Q: What is the starting design, and how does it sit on its target?

A: The target is the non-specific DNA-binding protein Dps from Bacteroidota. All structures and outcomes here are computed predictions, with no laboratory measurement behind them.

Q: And the sequences?

A: Target: MIMETKEKTFVRLGFNQKDTSELIGQINLLISSYHVHYQKLRNFHWNVTGKDFFDLHEKFEELYDFSKVNIDDLAERVRVFGARPTATLHEYLAASKIAEPEGIPGPDDMVDQILTDFEILLSQMINVLETANDLGDVSTIDLVNSMVKQTEKYYWMFTSWLEEK

Starting binder: MSELERLYKEAKEILEELQEVEKDFPDDEYAEYLYKRAKEIIEKMEEVLSRFDGDDEEDENYARRVRVLIFLLKIKLKRLARKMEKRKKR

Co-folded model of the target and the binder:
Amino acid sequence: MIMETKEKTFVRLGFNQKDTSELIGQINLLISSYHVHYQKLRNFHWNVTGKDFFDLHEKFEELYDFSKVNIDDLAERVRVFGARPTATLHEYLAASKIAEPEGIPGPDDMVDQILTDFEILLSQMINVLETANDLGDVSTIDLVNSMVKQTEKYYWMFTSWLEEK
Amino acid sequence: MSELERLYKEAKEILEELQEVEKDFPDDEYAEYLYKRAKEIIEKMEEVLSRFDGDDEEDENYARRVRVLIFLLKIKLKRLARKMEKRKKR
Repeated sequence: MIMETKEKTFVRLGFNQKDTSELIGQINLLISSYHVHYQKLRNFHWNVTGKDFFDLHEKFEELYDFSKVNIDDLAERVRVFGARPTATLHEYLAASKIAEPEGIPGPDDMVDQILTDFEILLSQMINVLETANDLGDVSTIDLVNSMVKQTEKYYWMFTSWLEEK
Repeated sequence: MSELERLYKEAKEILEELQEVEKDFPDDEYAEYLYKRAKEIIEKMEEVLSRFDGDDEEDENYARRVRVLIFLLKIKLKRLARKMEKRKKR
């Protein structure tokens, strides 16, 4: 006989005994990459110089404010499943697919790096969406779809800033 | 739906291969194969999407993921093409 001392939150919310471990792992990977992206945006916000200062200074701040909200929403989603979100800087750096910048890049290189970050984030988001769909997890689908739409919008905006050929 | 789902899975595999190629460029023959295959998959997915009417909520969720995947594939394909052209200049 298996003794259950407490019913997990996600069981009370209608997630049966389906294995959520893959989804949790994918969300934690996304959290880790997002944190490196978040700190990169703050770095670029603080350090951008030149004639594009006002535009990029403002947009990098907008983005890291969005990243902060998205990270919190993802971490709390992991808590809903009764699991621990990845929560230390060491863990973020070890797991992240997004690389820290080296030195202080010029404005064009800053934007190129942010665009690469978006590509990595979008790839991780579609993996989350696929697994969430298989589990019938409508709330995760809705959450991550909103992140996809925002990321695609900023991708277009920054590509336009670079004057795509 | 089953056609789009099959194309989606194949496209994800190709995206992963393109990501590995970005790290370590393969021989020219494999690069040409991957380029051709990725281009074919993109075209097939775009054709299926052009006929999609969007009345089914489940199909719309799938179509959105496919559009993101096409977007990513096109980016990786452009980078692969540039690397292939630079190598041919020798």

The binder has 90 residues, so any higher number belongs to the target. Binder helix 3 lays V68, L69, F71, L72 and I75 across a largely nonpolar patch including L122, I126 and Y155. R65 rests against L129 and E130, while K76 and R79 form salt bridges with E119. From helix 1, K12 hydrogen-bonds to N127 and pairs with E130.

Q: E40->R: keep or toss, binding-wise?

A: Either; predicted binding is about the same, so the start remains the running best. Neither side chain at this helix 2 position engages the target.

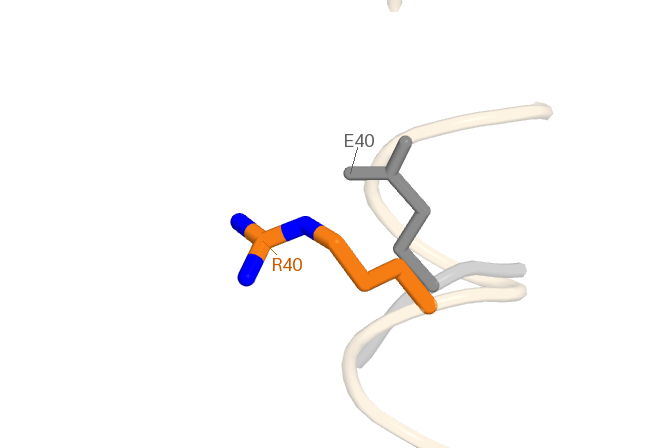
E40->R, with no target residue near enough to draw; close-ups show old side chains in gray, new in orange and target residues in blue. Here and below, any dashes link polar atoms that lie close in one sampled model; the text follows the consensus of the predictions, so the two can differ.

Q: If the running best acquires Y8->G and R79->I, which way would binding move?

A: Sharply downward in the model, which finds no reliable placement for the binder. Isoleucine cannot replace R79's salt bridge to E119, and glycine may loosen helix 1, where Y8 grazes I126 and E130. Either could be responsible.

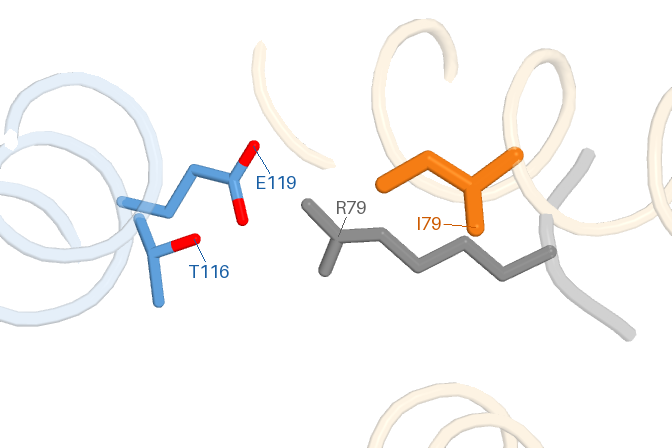
R79->I beside target T116 and E119.

Q: Can you tell me how binding shifts with R65->Y and V68->Y?

A: It is predicted to shift downward. Y65 trades E130 for N133 and hydrogen-bonds to L129's backbone. Y68 leaves L122 but reaches L129, V148 and E152. The added contacts don't explain the decline, though the rings may be too bulky together.

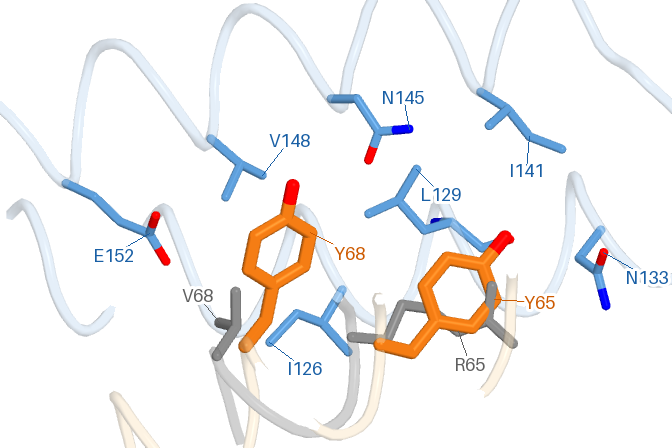
R65->Y and V68->Y near target I126, L129, N133 and V148.

Q: I'm curious whether Y8->K leaves the target bound more firmly.

A: No, less firmly, in the prediction. Lysine gains a salt bridge with E130 but gives up tyrosine's slight touch on I126. K12 already pairs with E130, so another positive charge may add little.

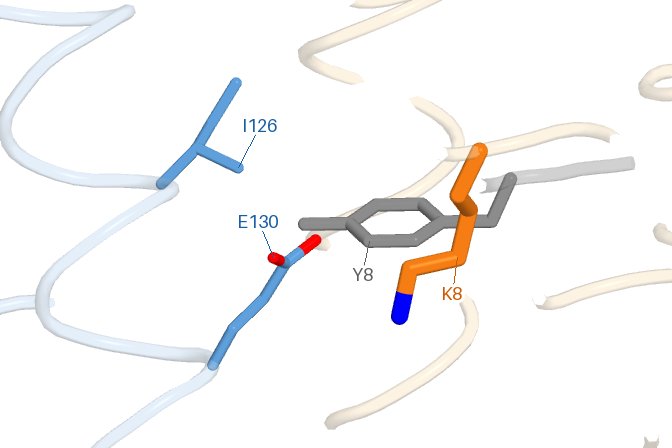
Y8->K beside target I126 and E130.

Q: Should I expect K12->H, R64->W and F71->Y to boost binding?

A: No, expect a steep decline, with no trustworthy bound structure. Shorter, mostly neutral histidine could lose K12's links to N127 and E130. Tryptophan adds bulk where R64 skims N145, and tyrosine adds a hydroxyl near L122 and Y155. Their effects can't be separated.

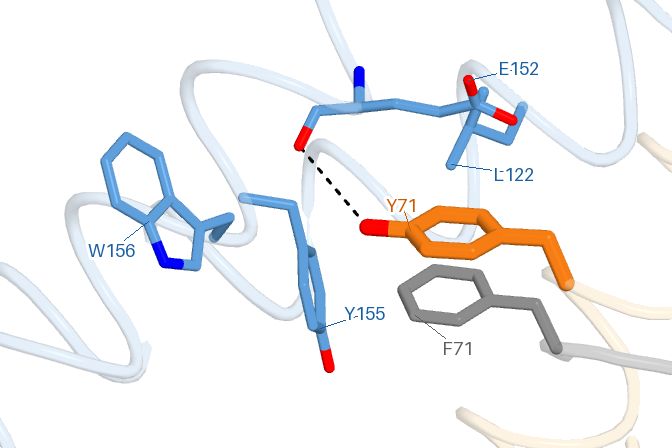
F71->Y among target L122, E152, Y155 and W156.

Q: I41->V with V68->L: keep or toss?

A: Keep; predicted binding improves, making this mutant the running best. L68 retains L122 and I126 and extends to V148, plausibly filling the nonpolar patch better. Elsewhere, K12 meets I126, Q19 hydrogen-bonds to S123, and E57 nears the like-charged D142. Position 41 stays off the interface, but its contribution isn't isolated.

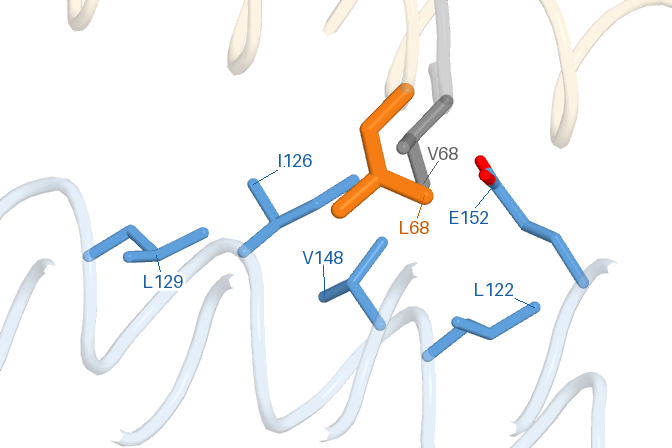
V68->L among target L122, I126 and V148.

Q: Suppose the running best acquires L34->I, K44->R and E60->K. Where would binding go?

A: Probably nowhere; the prediction stays flat. None of these positions, in helices 2 and 3, holds on to the target before or after.

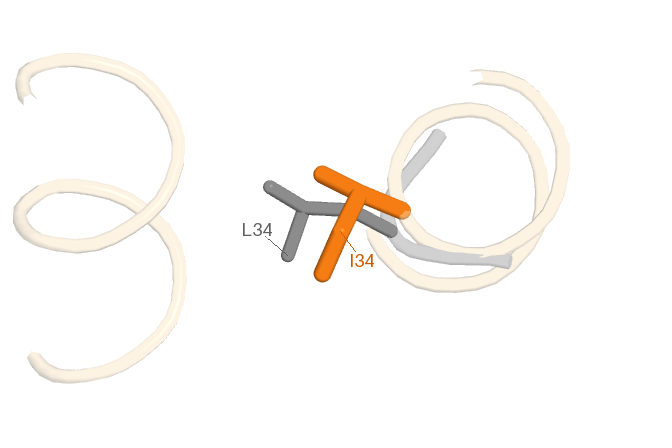
L34->I, with no target residue within drawing range.

Q: How does binding shift, if at all, with L15->V?

A: It doesn't noticeably shift in the model. Both helix 1 side chains only brush S123. R79 gains a salt bridge to D112, while the recent contacts of K12, Q19 and E57 disappear. L15 stays.

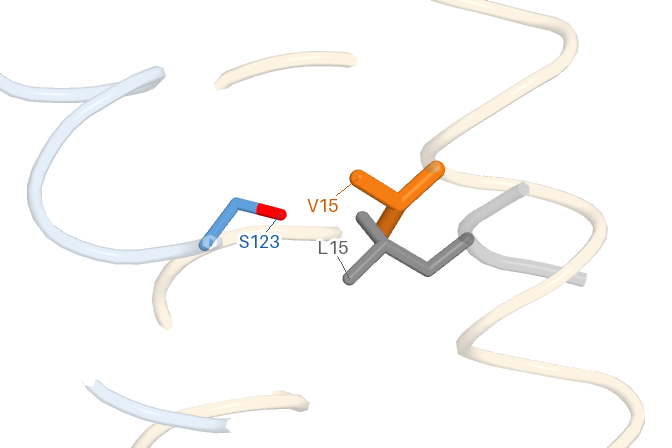
L15->V beside target S123.

Q: Does E58->K hold the target more firmly than the running best does?

A: No, about as firmly, by prediction, so it isn't adopted. Neither glutamate nor lysine at this helix 3 position makes a lasting contact.

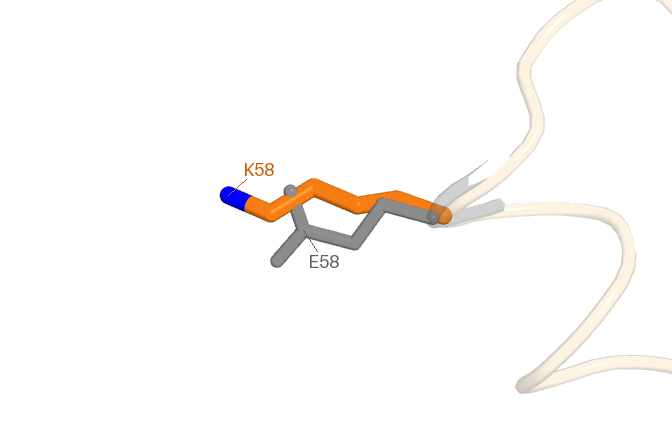
E58->K, with no target residue close enough to show.

Q: Is K76->N likely to boost binding?

A: No, expect a decline. Short, neutral asparagine hardly reaches E119, so the salt bridge goes, as do K12's contact with I126 and F71's with E152. A long, positive side chain appears to suit this acidic spot.

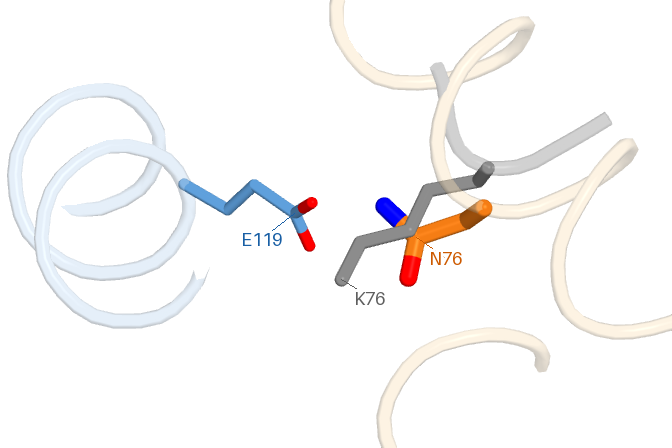
K76->N facing target E119.

Q: Keep or toss K12->E, L68->F and R82->V?

A: Toss; predicted binding worsens greatly, and the binder's position becomes uncertain. Glutamate at 12 could repel E130, lysine's partner, and phenylalanine may crowd leucine's place among L122, I126 and V148. R82 has no regular partner to lose. No single mutation can be blamed.

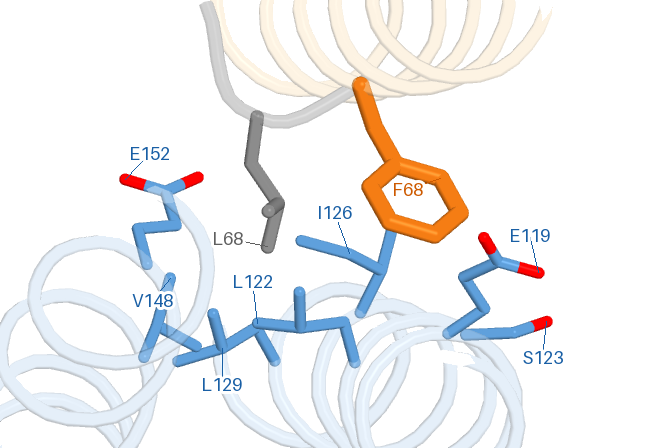
L68->F amid target L122, I126, L129 and V148.

Q: Which direction would E57->A take binding?

A: Probably neither; modelled binding stays level. Alanine removes the like-charge encounter with D142 and contacts nothing, suggesting that repulsion costs little. E57 stays.

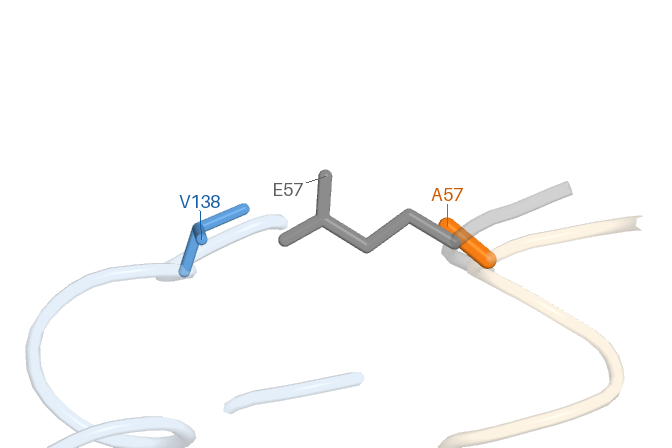
E57->A near target V138.

Q: Could you tell me how binding shifts with R37->K, K44->R and R65->I?

A: It shifts upward in the prediction, giving a new running best. Positions 37 and 44 remain off the interface. At 65, isoleucine keeps L129 and trades E130 for N133; a compact nonpolar group may suit that leucine, though the credit belongs to the set. K76 also settles against E119, while K12 and L72 lose I126 and L68 loses L122.

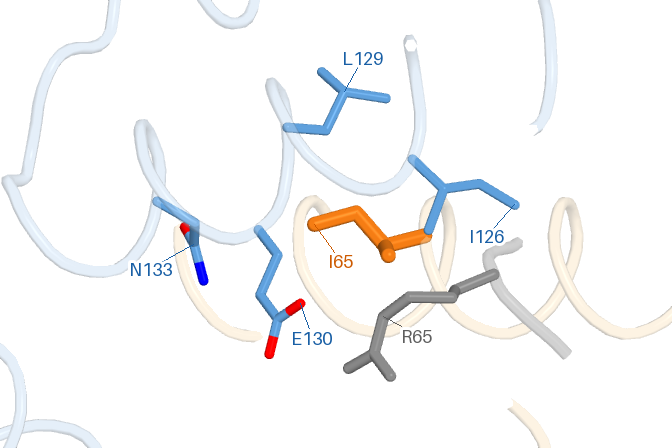
R65->I near target L129, E130 and N133.

Q: On this running best, does E58->K leave the target bound more firmly?

A: Yes, more firmly, as modelled, and it is carried forward. E58 now grazes N133, whereas K58 lies against it and hydrogen-bonds to it through the binder's backbone. N61 also gains a hydrogen bond to N133. The earlier mutations may have brought position 58 within reach, which would explain why this swap was neutral before.

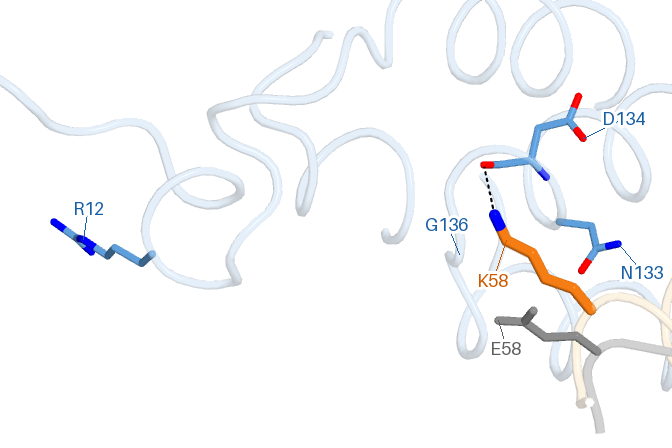
E58->K beside target N133, D134 and G136.

Q: Should I expect a boost from E57->M and L72->I?

A: No, expect a decline. Methionine loses E57's faint contact with V138. Position 72 moves from E119 and S123 to L122 and I126, and F71 loses E152, although Q19 bonds to S123. Isoleucine's branching near the backbone may fit less well, but the mutations aren't tested separately.

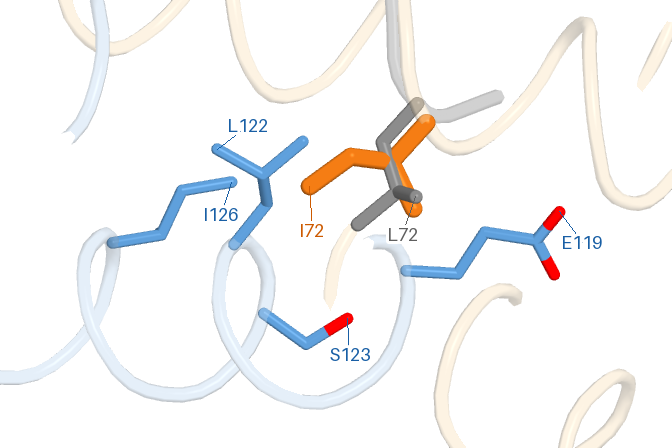
L72->I among target E119, L122, S123 and I126.

Q: K58->Y with R79->P: keep or toss?

A: Toss; predicted binding worsens. Y58 preserves the N133 contacts and adds a hydrogen bond to D134. P79 loses arginine's salt bridges to D112 and E119 and may distort helix 3, making it the likelier, though unproven, cause.

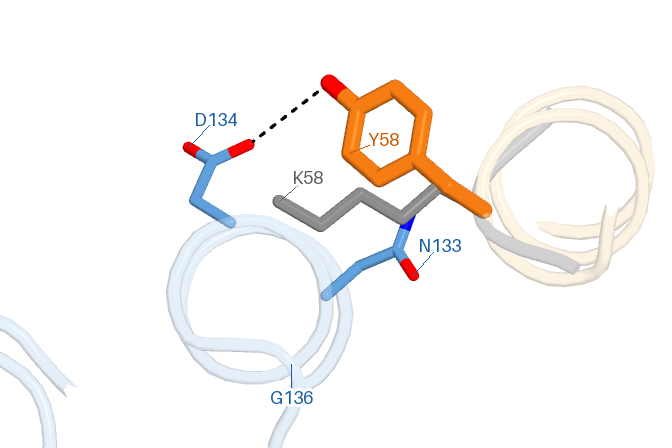
K58->Y beside target N133 and D134.

Q: Which design comes out best overall?

A: The one carrying R37->K, I41->V, K44->R, E58->K, R65->I and V68->L. It is predicted to bind far better than the start, with a confidently modelled interface.

Its sequence is: MSELERLYKEAKEILEELQEVEKDFPDDEYAEYLYKKAKEVIERMEEVLSRFDGDDEKDENYARIVRLLIFLLKIKLKRLARKMEKRKKR

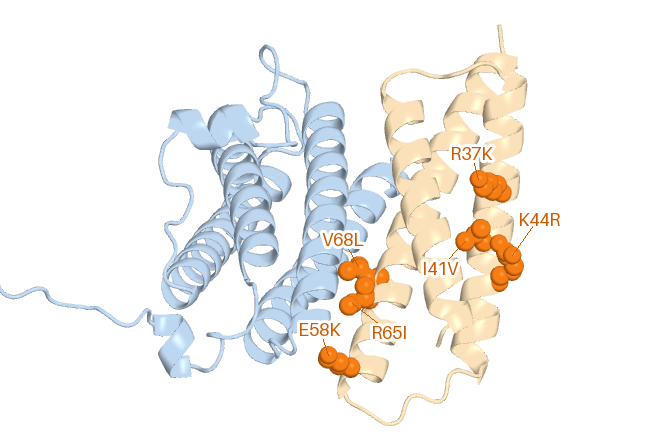
The final complex, with the target pale blue, the binder pale orange and changed side chains as orange spheres.

Q: What does this target want from a binder?

A: The predictions favor a nonpolar helix face: I65 against L129, L68 against I126 and V148, L69 against I126, F71 against L122, L72 by S123, and I75 against Y155. Around it they favor long, positive side chains, with K76 and R79 at E119, R79 also at D112, and K12 at E130 and N127. Y8 also meets E130, while K58 and N61 hydrogen-bond to N133.

They disfavor N76 and K8, each tested alone. With less certainty, since these came in combinations, they argue against aromatic rings at 68, isoleucine at 72, and removing the positive charge at 12 or 79. Mutations confined to positions away from the target make little predicted difference.